# Substitutions in a minibinder against a CocE/NonD family protein

The target is the CocE/NonD family hydrolase C-terminal non-catalytic domain-containing protein from Alkalimarinus coralli.

Target sequence: MQHEPPVQMEVKSNGHVETFDDYPVPGTQMVQYHLHPRGFGLAGELEDAPFQSRWSRSDYINSYLDTLADSGIPVISQLVEQFDIPTTAYIPAISRLNGVWYETNRLDRTMKIRGNANLTLQFEPLNSQVQVVAYLYDMKPSGMGTLITHAPFTLPVTQSGKAITLDFDLLATAYDVPQGHKLVLAIDTQDSSYGKLPDSKFKLKIKYHSGQQSVLKLPVL

Starting binder: SDEAEFRRFARDFREFMERTEAEIAALRAEGSPAAKVEIIILLLEMAMDSEIFEDNSQEYNELEAQ

Structure prediction before any mutation:
């Protein structure tokens, strides 16, 4: 019979405590999304189907706003200074500044996340000492997002000019993403070097190719 | 096909640029301090997406040259 203590998780979206016999939580299935490149002025996509193009696509996290922040324009400086992991955010505004985000279609049923999401990311760092940051959000139709989970630390990247495959878990969570909302993956950077920015106008390049997929996996009940 | 996909990519870029230029023109007519900040952000997005378009176009051209 049971020989280990039960697993307890607070469901962040509703505050209820759920108890499970084991971890990974029994009955979960790993739902897999492939990252697809963003459209111009649009989010990238999280899709069941792999990205199929034979020619490489890329998206960039740029350094332009950091350069303008050095100009001393106060409203620009305020936009740049948000480096804490936000618990709520207007997702389109954050992604326009220094990141790339990816969205599902509107969910046709509630998604119950119970455990560790995993991200495999294909990218090329373009600046020295750039730290990669990853977040998962629950986004309302209005664009307002609530933080579901994030990577346990910033991921230091010190080799520019080389393609990197990074595979890591996000912090374990219990969260219900309601029907009609979107799941959002946000990838951003944090500059670990002060004052001498940037040696390239782009901080990193996210890469998309049919032979080398970036994948988000979610334990869904 | 790769060519059809690239033609859609190029069309999407032209449509983005036209739409964004129209939005900038409307913001210039508004003239508020918030509108001026938004213009700067849109100009940065246009610059970034132009670089994306050029880089990805070169990747396509190199594939076609094989």
């Amino acid at each position: 019979m049971q020989h280990e203590p039960p697993v307890q998780m607070e469901v962040k979206s509703n505050g209820h405590v759920e108890t499970f016999d084991d971890y990974p939580v029994p009955g979960t299935q790993m739902v897999q999304y492939h990252l697809h490149p963003r459209g111009f002025g649009l989010a990238g996509e999280l899709e069941d189907a792999p990205f199929q193009s034979r020619w490489s696509r890329s998206d960039y996290i740029n350094s332009y706003l950091d350069t303008l922040a050095d100009s001393g324009i106060p409203v620009i400086s305020q936009l740049v200074e948000q480096f804490d992991i936000p618990t709520t955010a207007y997702i389109p505004a954050i992604s326009r500044l220094n990141g790339v985000w990816y969205e599902t279609n509107r969910l046709d049923r509630t998604m119950k996340i119970r455990g560790n999401a995993n991200l495999t990311l294909q990218f090329e760092p373009l600046n020295s000492q750039v730290q990669v940051v990853a977040y998962l959000y629950d986004m309302k139709p209005s664009g307002m997002g609530t933080l579901i989970t994030h990577a346990p630390f910033t991921l230091p990247v010190t080799q520019s000019g080389k393609a990197i495959t990074l595979d890591f878990d996000l912090l374990a969570t219990a969260y219900d993403v309601p029907q009609g909302h979107k799941l959002v993956l946000a990838i951003d950077t944090q500059d670990s070097s002060y004052g001498k920015l940037p040696d390239s106008k782009f901080k990193l390049k996210i890469k998309y190719h049919s032979g080398q997929q970036s994948v988000l996996k979610l334990p869904v009940l | 096909s790769d060519e059809a996909e690239f033609r859609r990519f190029a069309r999407d870029f032209r449509e983005f640029m036209e739409r964004t230029e129209a939005e900038i023109a409307a913001l210039r007519a508004e003239g508020s301090p918030a509108a001026k900040v938004e213009i700067i952000i849109l100009l940065l997005e246009m610059a970034m997406d132009s670089e994306i378009f050029e880089d990805n176009s070169q990747e396509y051209n190199e594939l076609e040259a094989q």

All structures and binding effects here are computed predictions, and none is an experimental measurement.

1. What happens with arginine in place of the binder's Phe9 and leucine in place of Phe53? The variant ranks far worse than the starting design, our first reference, and cannot be placed reliably on the target. Both rings lie against target Phe40 in the reference, and Phe9 also meets target Trp55 and Arg57. Losing this aromatic packing while bringing a positive charge near Arg57 is a likely cause.

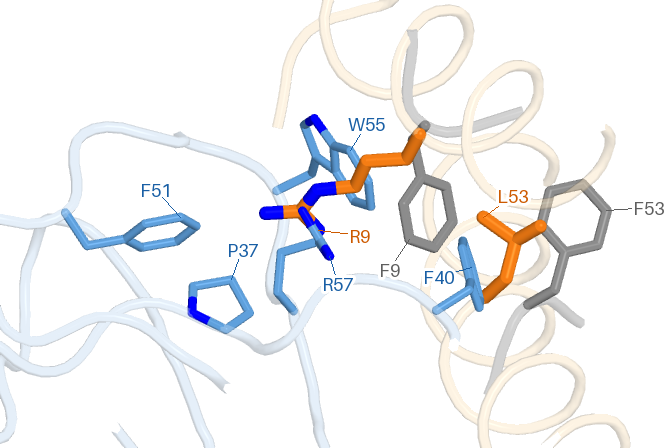
Arginine in place of Phe9 and leucine in place of Phe53, overlaid on the reference pose near target Phe40, Trp55 and Arg57, with old side chains gray, new ones orange and target residues blue. These views use one predicted model apiece and draw its polar contacts as dashes; some don't hold up in repeat predictions, and the text doesn't count them.

2. What about leucine in place of Phe13 and alanine in place of Asp49? Computed binding goes down. Both new side chains still touch target Phe40, but alanine gives up the aspartate's salt bridge to target Arg38 and its hydrogen bond to the backbone of target Gly41. Those losses may explain the result, though the missing ring could contribute.

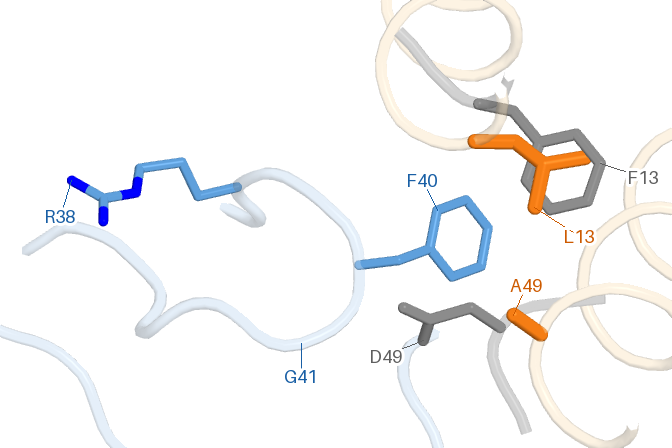
Alanine in place of Asp49 and leucine in place of Phe13, with target Arg38, Phe40 and Gly41.

3. How does the binder fare with glutamate in place of Ile41 and glutamine in place of Asp49? It ranks worse. Ile41 only grazes the target, and Glu41 finds no lasting partner. Glutamine is polar but uncharged, and keeps neither bond to target Arg38 and Gly41, suggesting that this site prefers aspartate's short, charged side chain.

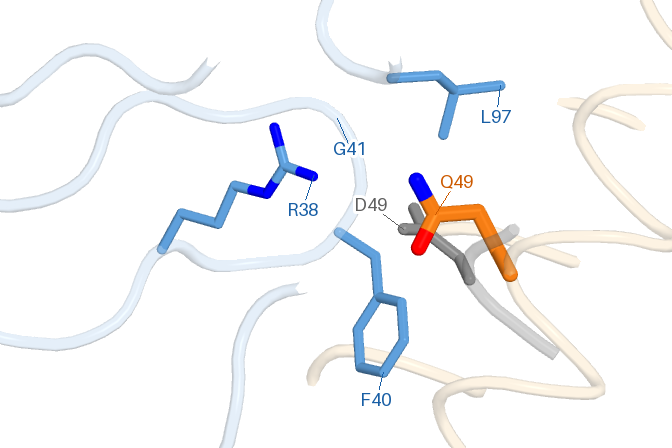
Glutamine in place of Asp49, with target Arg38, Phe40 and Gly41.

4. What follows from tyrosine in place of Phe6 and aspartate in place of Glu38? The pair is predicted to be beneficial, and this design becomes the reference. Tyrosine rests on target Trp55 as phenylalanine does, while the shorter aspartate loses the salt bridge to target Arg96. These contacts do not explain the gain.

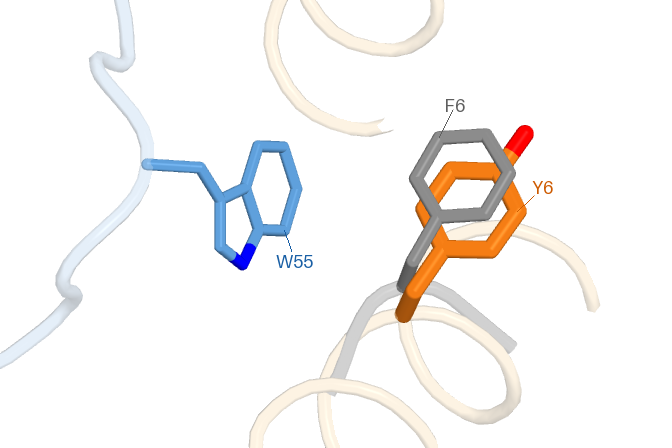
Tyrosine in place of Phe6, with target Trp55.

5. And tyrosine in place of Glu5, with proline in place of Phe13? This trial ranks far worse and yields no dependable model of the complex. In the reference, Glu5 hydrogen-bonds to target Ser53 and touches target Trp55, while Phe13 contacts target Phe40. Proline removes that ring and may distort the first helix, although its effect cannot be separated from the tyrosine's.

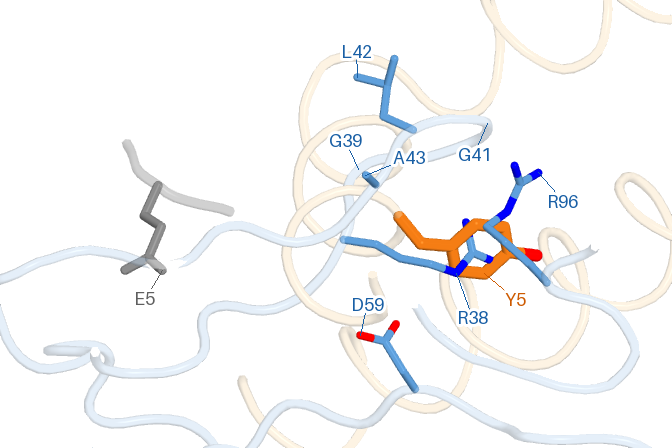
Tyrosine in place of Glu5, overlaid on the reference pose, with target Arg38, Gly41, Asp59 and Arg96.

6. Which way do valine in place of Tyr6 and tryptophan in place of Val37 move the prediction? The modelled interaction gets weaker. Valine still reaches target Trp55, but has less surface to offer than a ring. At binder position 37, contact shifts from target Val75 and Leu79 to Ile73. Either substitution could make for a poorer hydrophobic fit.

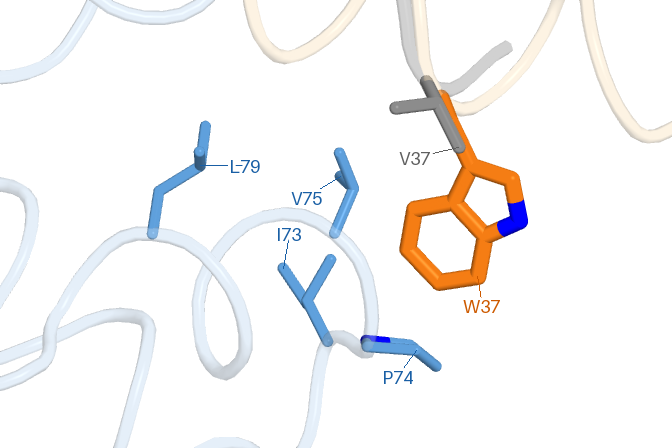
Tryptophan in place of Val37, with target Ile73, Val75 and Leu79.

7. What comes of glutamate in place of Asp2 and threonine in place of Met48? Computed binding goes up, and both substitutions are carried forward. The longer Glu2 keeps the salt bridge to target Arg54 and now also lies against that residue. Where methionine only brushes the target, threonine hydrogen-bonds to target Asn62. Either new contact may help.

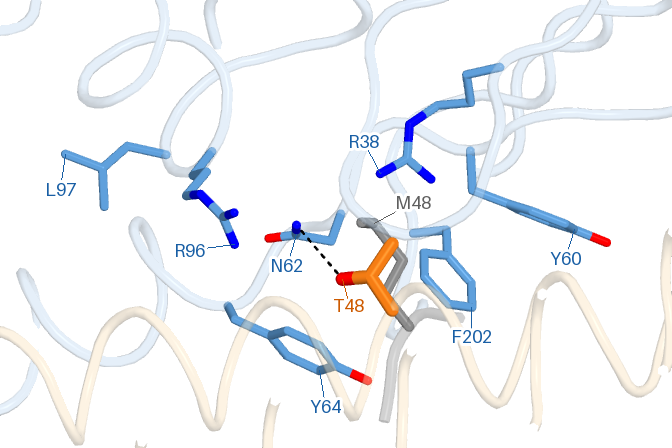
Threonine in place of Met48, with target Tyr60, Asn62 and Tyr64.

8. What should we expect from tyrosine in place of Phe9 and tryptophan in place of Asn56? Together they are predicted to be strongly deleterious. Asn56 hydrogen-bonds to target Trp55, Arg57 and the Ser58 backbone, whereas tryptophan offers only packing. Tyr9 retains only target Phe40, and binder Tyr6 loses target Trp55, suggesting that the added bulk disturbs the aromatic cluster.

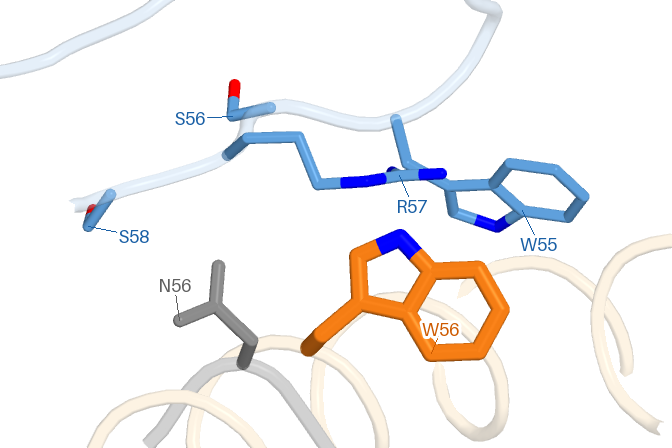
Tryptophan in place of Asn56, with target Trp55 through Ser58.

9. How about glutamate in place of Phe9 and aspartate in place of Glu51? The design ranks far worse, and its placement on the target is uncertain. Glutamate puts a charge where a ring sits among target Phe40, Trp55 and Arg57, which is probably costly. Shortening Glu51 may also compromise its salt bridge to target Lys201 and its contact with target Phe202.

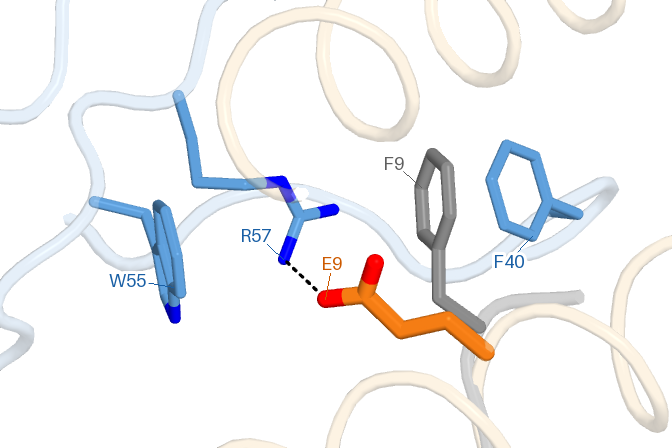
Glutamate in place of Phe9, with target Phe40, Trp55 and Arg57.

10. What do tryptophan in place of Glu5 and phenylalanine in place of Asn56 do? Computed binding goes down sharply. Trp5 hardly reaches the target and lacks glutamate's bond to target Ser53. Phe56 leans on target Trp55 and Arg57 without asparagine's hydrogen bonds. Binder Tyr6 and Phe9 both lose Trp55, perhaps crowded out by the new ring.

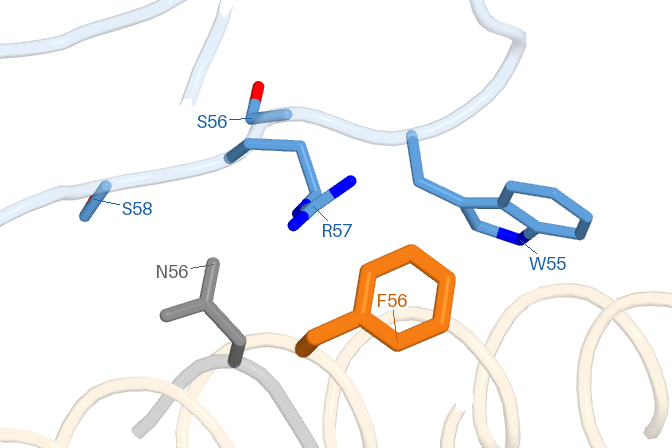
Phenylalanine in place of Asn56, with target Trp55 through Ser58.

11. Where do aspartate in place of Glu2 and tyrosine in place of Asn56 lead? The modelled interaction gets much weaker. Asp2 preserves the salt bridge to target Arg54, but the hydrogen bonds at binder position 56 disappear, and Tyr6 and Phe9 again leave target Trp55. Every aromatic tried at 56 shows a similar pattern, which points to a poor fit there, though none is tested alone.

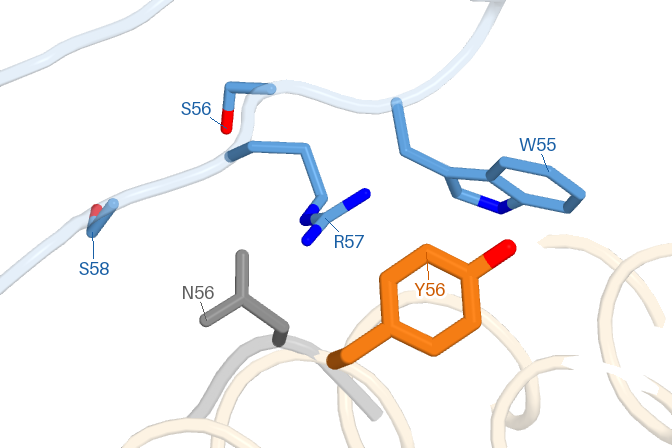
Tyrosine in place of Asn56, with target Trp55 through Ser58.

12. What is the effect of glutamate in place of Asp38 and aspartate in place of Asn56? The pair is predicted to stabilize the complex and joins the reference. Glu38 restores the salt bridge to target Arg96. Asp56 keeps the hydrogen bond to the backbone of target Ser58 and adds one to its side chain, and its charge may suit neighbouring Arg57. These gains plausibly outweigh losses such as binder Thr48's bond to target Asn62.

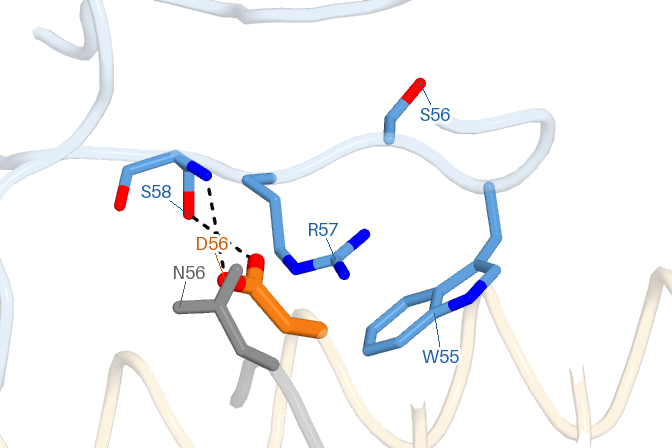
Aspartate in place of Asn56, with target Trp55 through Ser58.

13. How does a design with leucine in place of Phe9 and methionine in place of Glu45 compare? It ranks worse than the new reference. Leucine still contacts target Phe40 and Trp55. Methionine trades a salt bridge to target Arg96 and contact with target Tyr64 for contact with target Gly41, so the lost charge may matter alongside the lost ring.

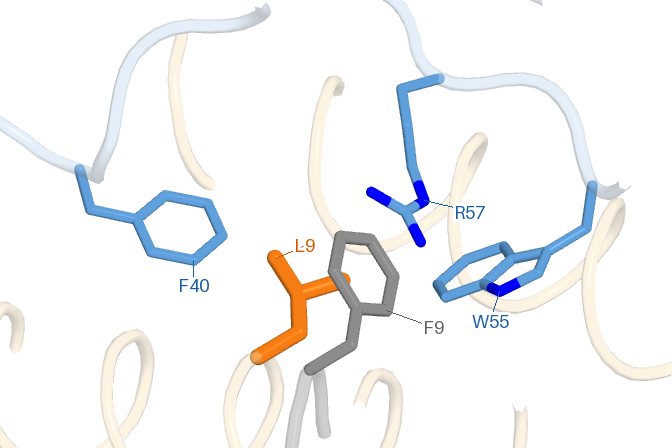
Leucine in place of Phe9, with target Phe40, Trp55 and Arg57.

14. What if leucine in place of Phe9 comes with phenylalanine in place of Leu63? This combination is predicted to be deleterious. Both positions keep their target partners: Phe40 and Trp55 for position 9, Arg54 and Trp55 for 63. The local contacts leave the result unexplained, although binder Leu44 loses its backbone hydrogen bond to target Tyr64.

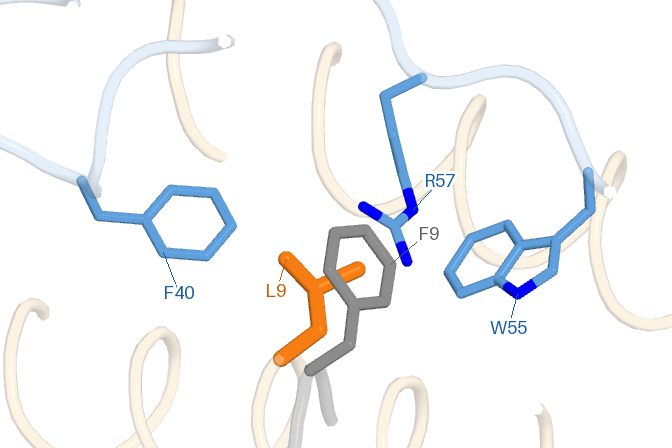
Leucine in place of Phe9, beside target Phe40, Trp55 and Arg57.

15. And leucine in place of Phe9 with proline in place of Arg14? They are predicted to destabilize the complex. Position 14 makes no persistent target contact either way, but proline may strain the helix. Leu9 touches target Phe40, Trp55 and Arg57, yet every trial containing it ranks worse, suggesting that a flat ring fits this patch better.

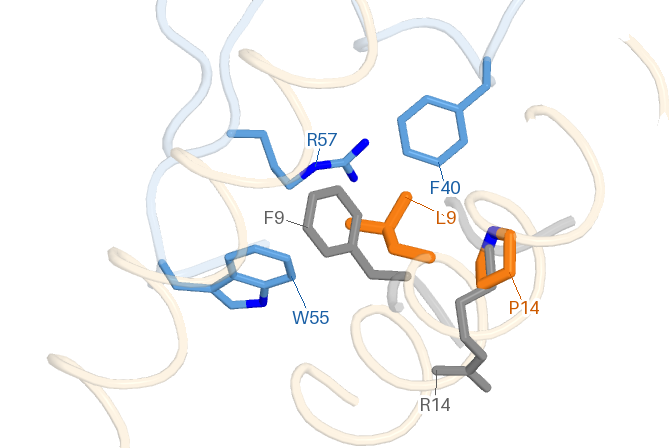
Leucine in place of Phe9 and proline in place of Arg14, with target Phe40, Trp55 and Arg57.

16. What results from alanine in place of Glu2 and asparagine in place of Asp56? Computed binding goes down. Alanine touches target Arg54 but cannot form a salt bridge, and asparagine bonds to the backbone of target Ser58 but not its side chain. Each substitution removes a negative charge beside a target arginine, so both may contribute.

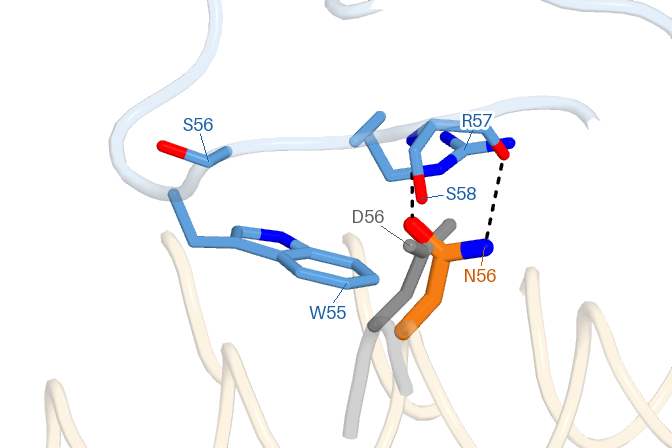
Asparagine in place of Asp56, with target Trp55 through Ser58.

The best design is that of trial 12, which ranks far better than the start and has a confidently predicted interface. It carries glutamate in place of Asp2, tyrosine in place of Phe6, threonine in place of Met48 and aspartate in place of Asn56, with the original Glu38 restored.

Final binder: SEEAEYRRFARDFREFMERTEAEIAALRAEGSPAAKVEIIILLLEMATDSEIFEDDSQEYNELEAQ

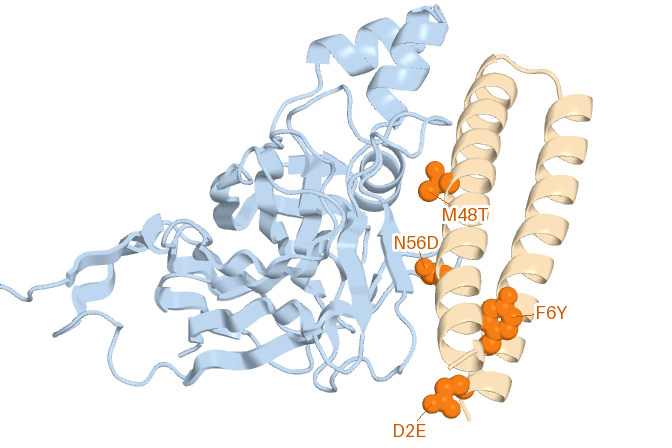
The final complex, with the target pale blue, the binder pale orange and side chains that differ from the start as orange spheres.

What, then, does this target want from a binder? Since the substitutions come in pairs, preferences at single positions are inferences. The predictions favor aromatic rings at binder positions 6, 9, 13 and 53 around target Phe40 and Trp55, most clearly phenylalanine at 9. On the second helix, binder Val37, Ile40 and Leu44 cover a hydrophobic patch that includes target Tyr64, Leu68 and Ile76.

They also favor acidic side chains facing the target's arginines: Glu2 for Arg54, Asp49 for Arg38, and Glu45 for Arg96. Glu38 reaches Arg96 too, though its value is less clear. Compact hydrogen-bonding residues appear to suit binder positions 48 and 56, where threonine finally bonds to target Tyr64 and aspartate to target Ser58. The predictions argue against aromatic bulk at 56, a charge at 9, loss of the aspartate at 49, and proline within the first helix.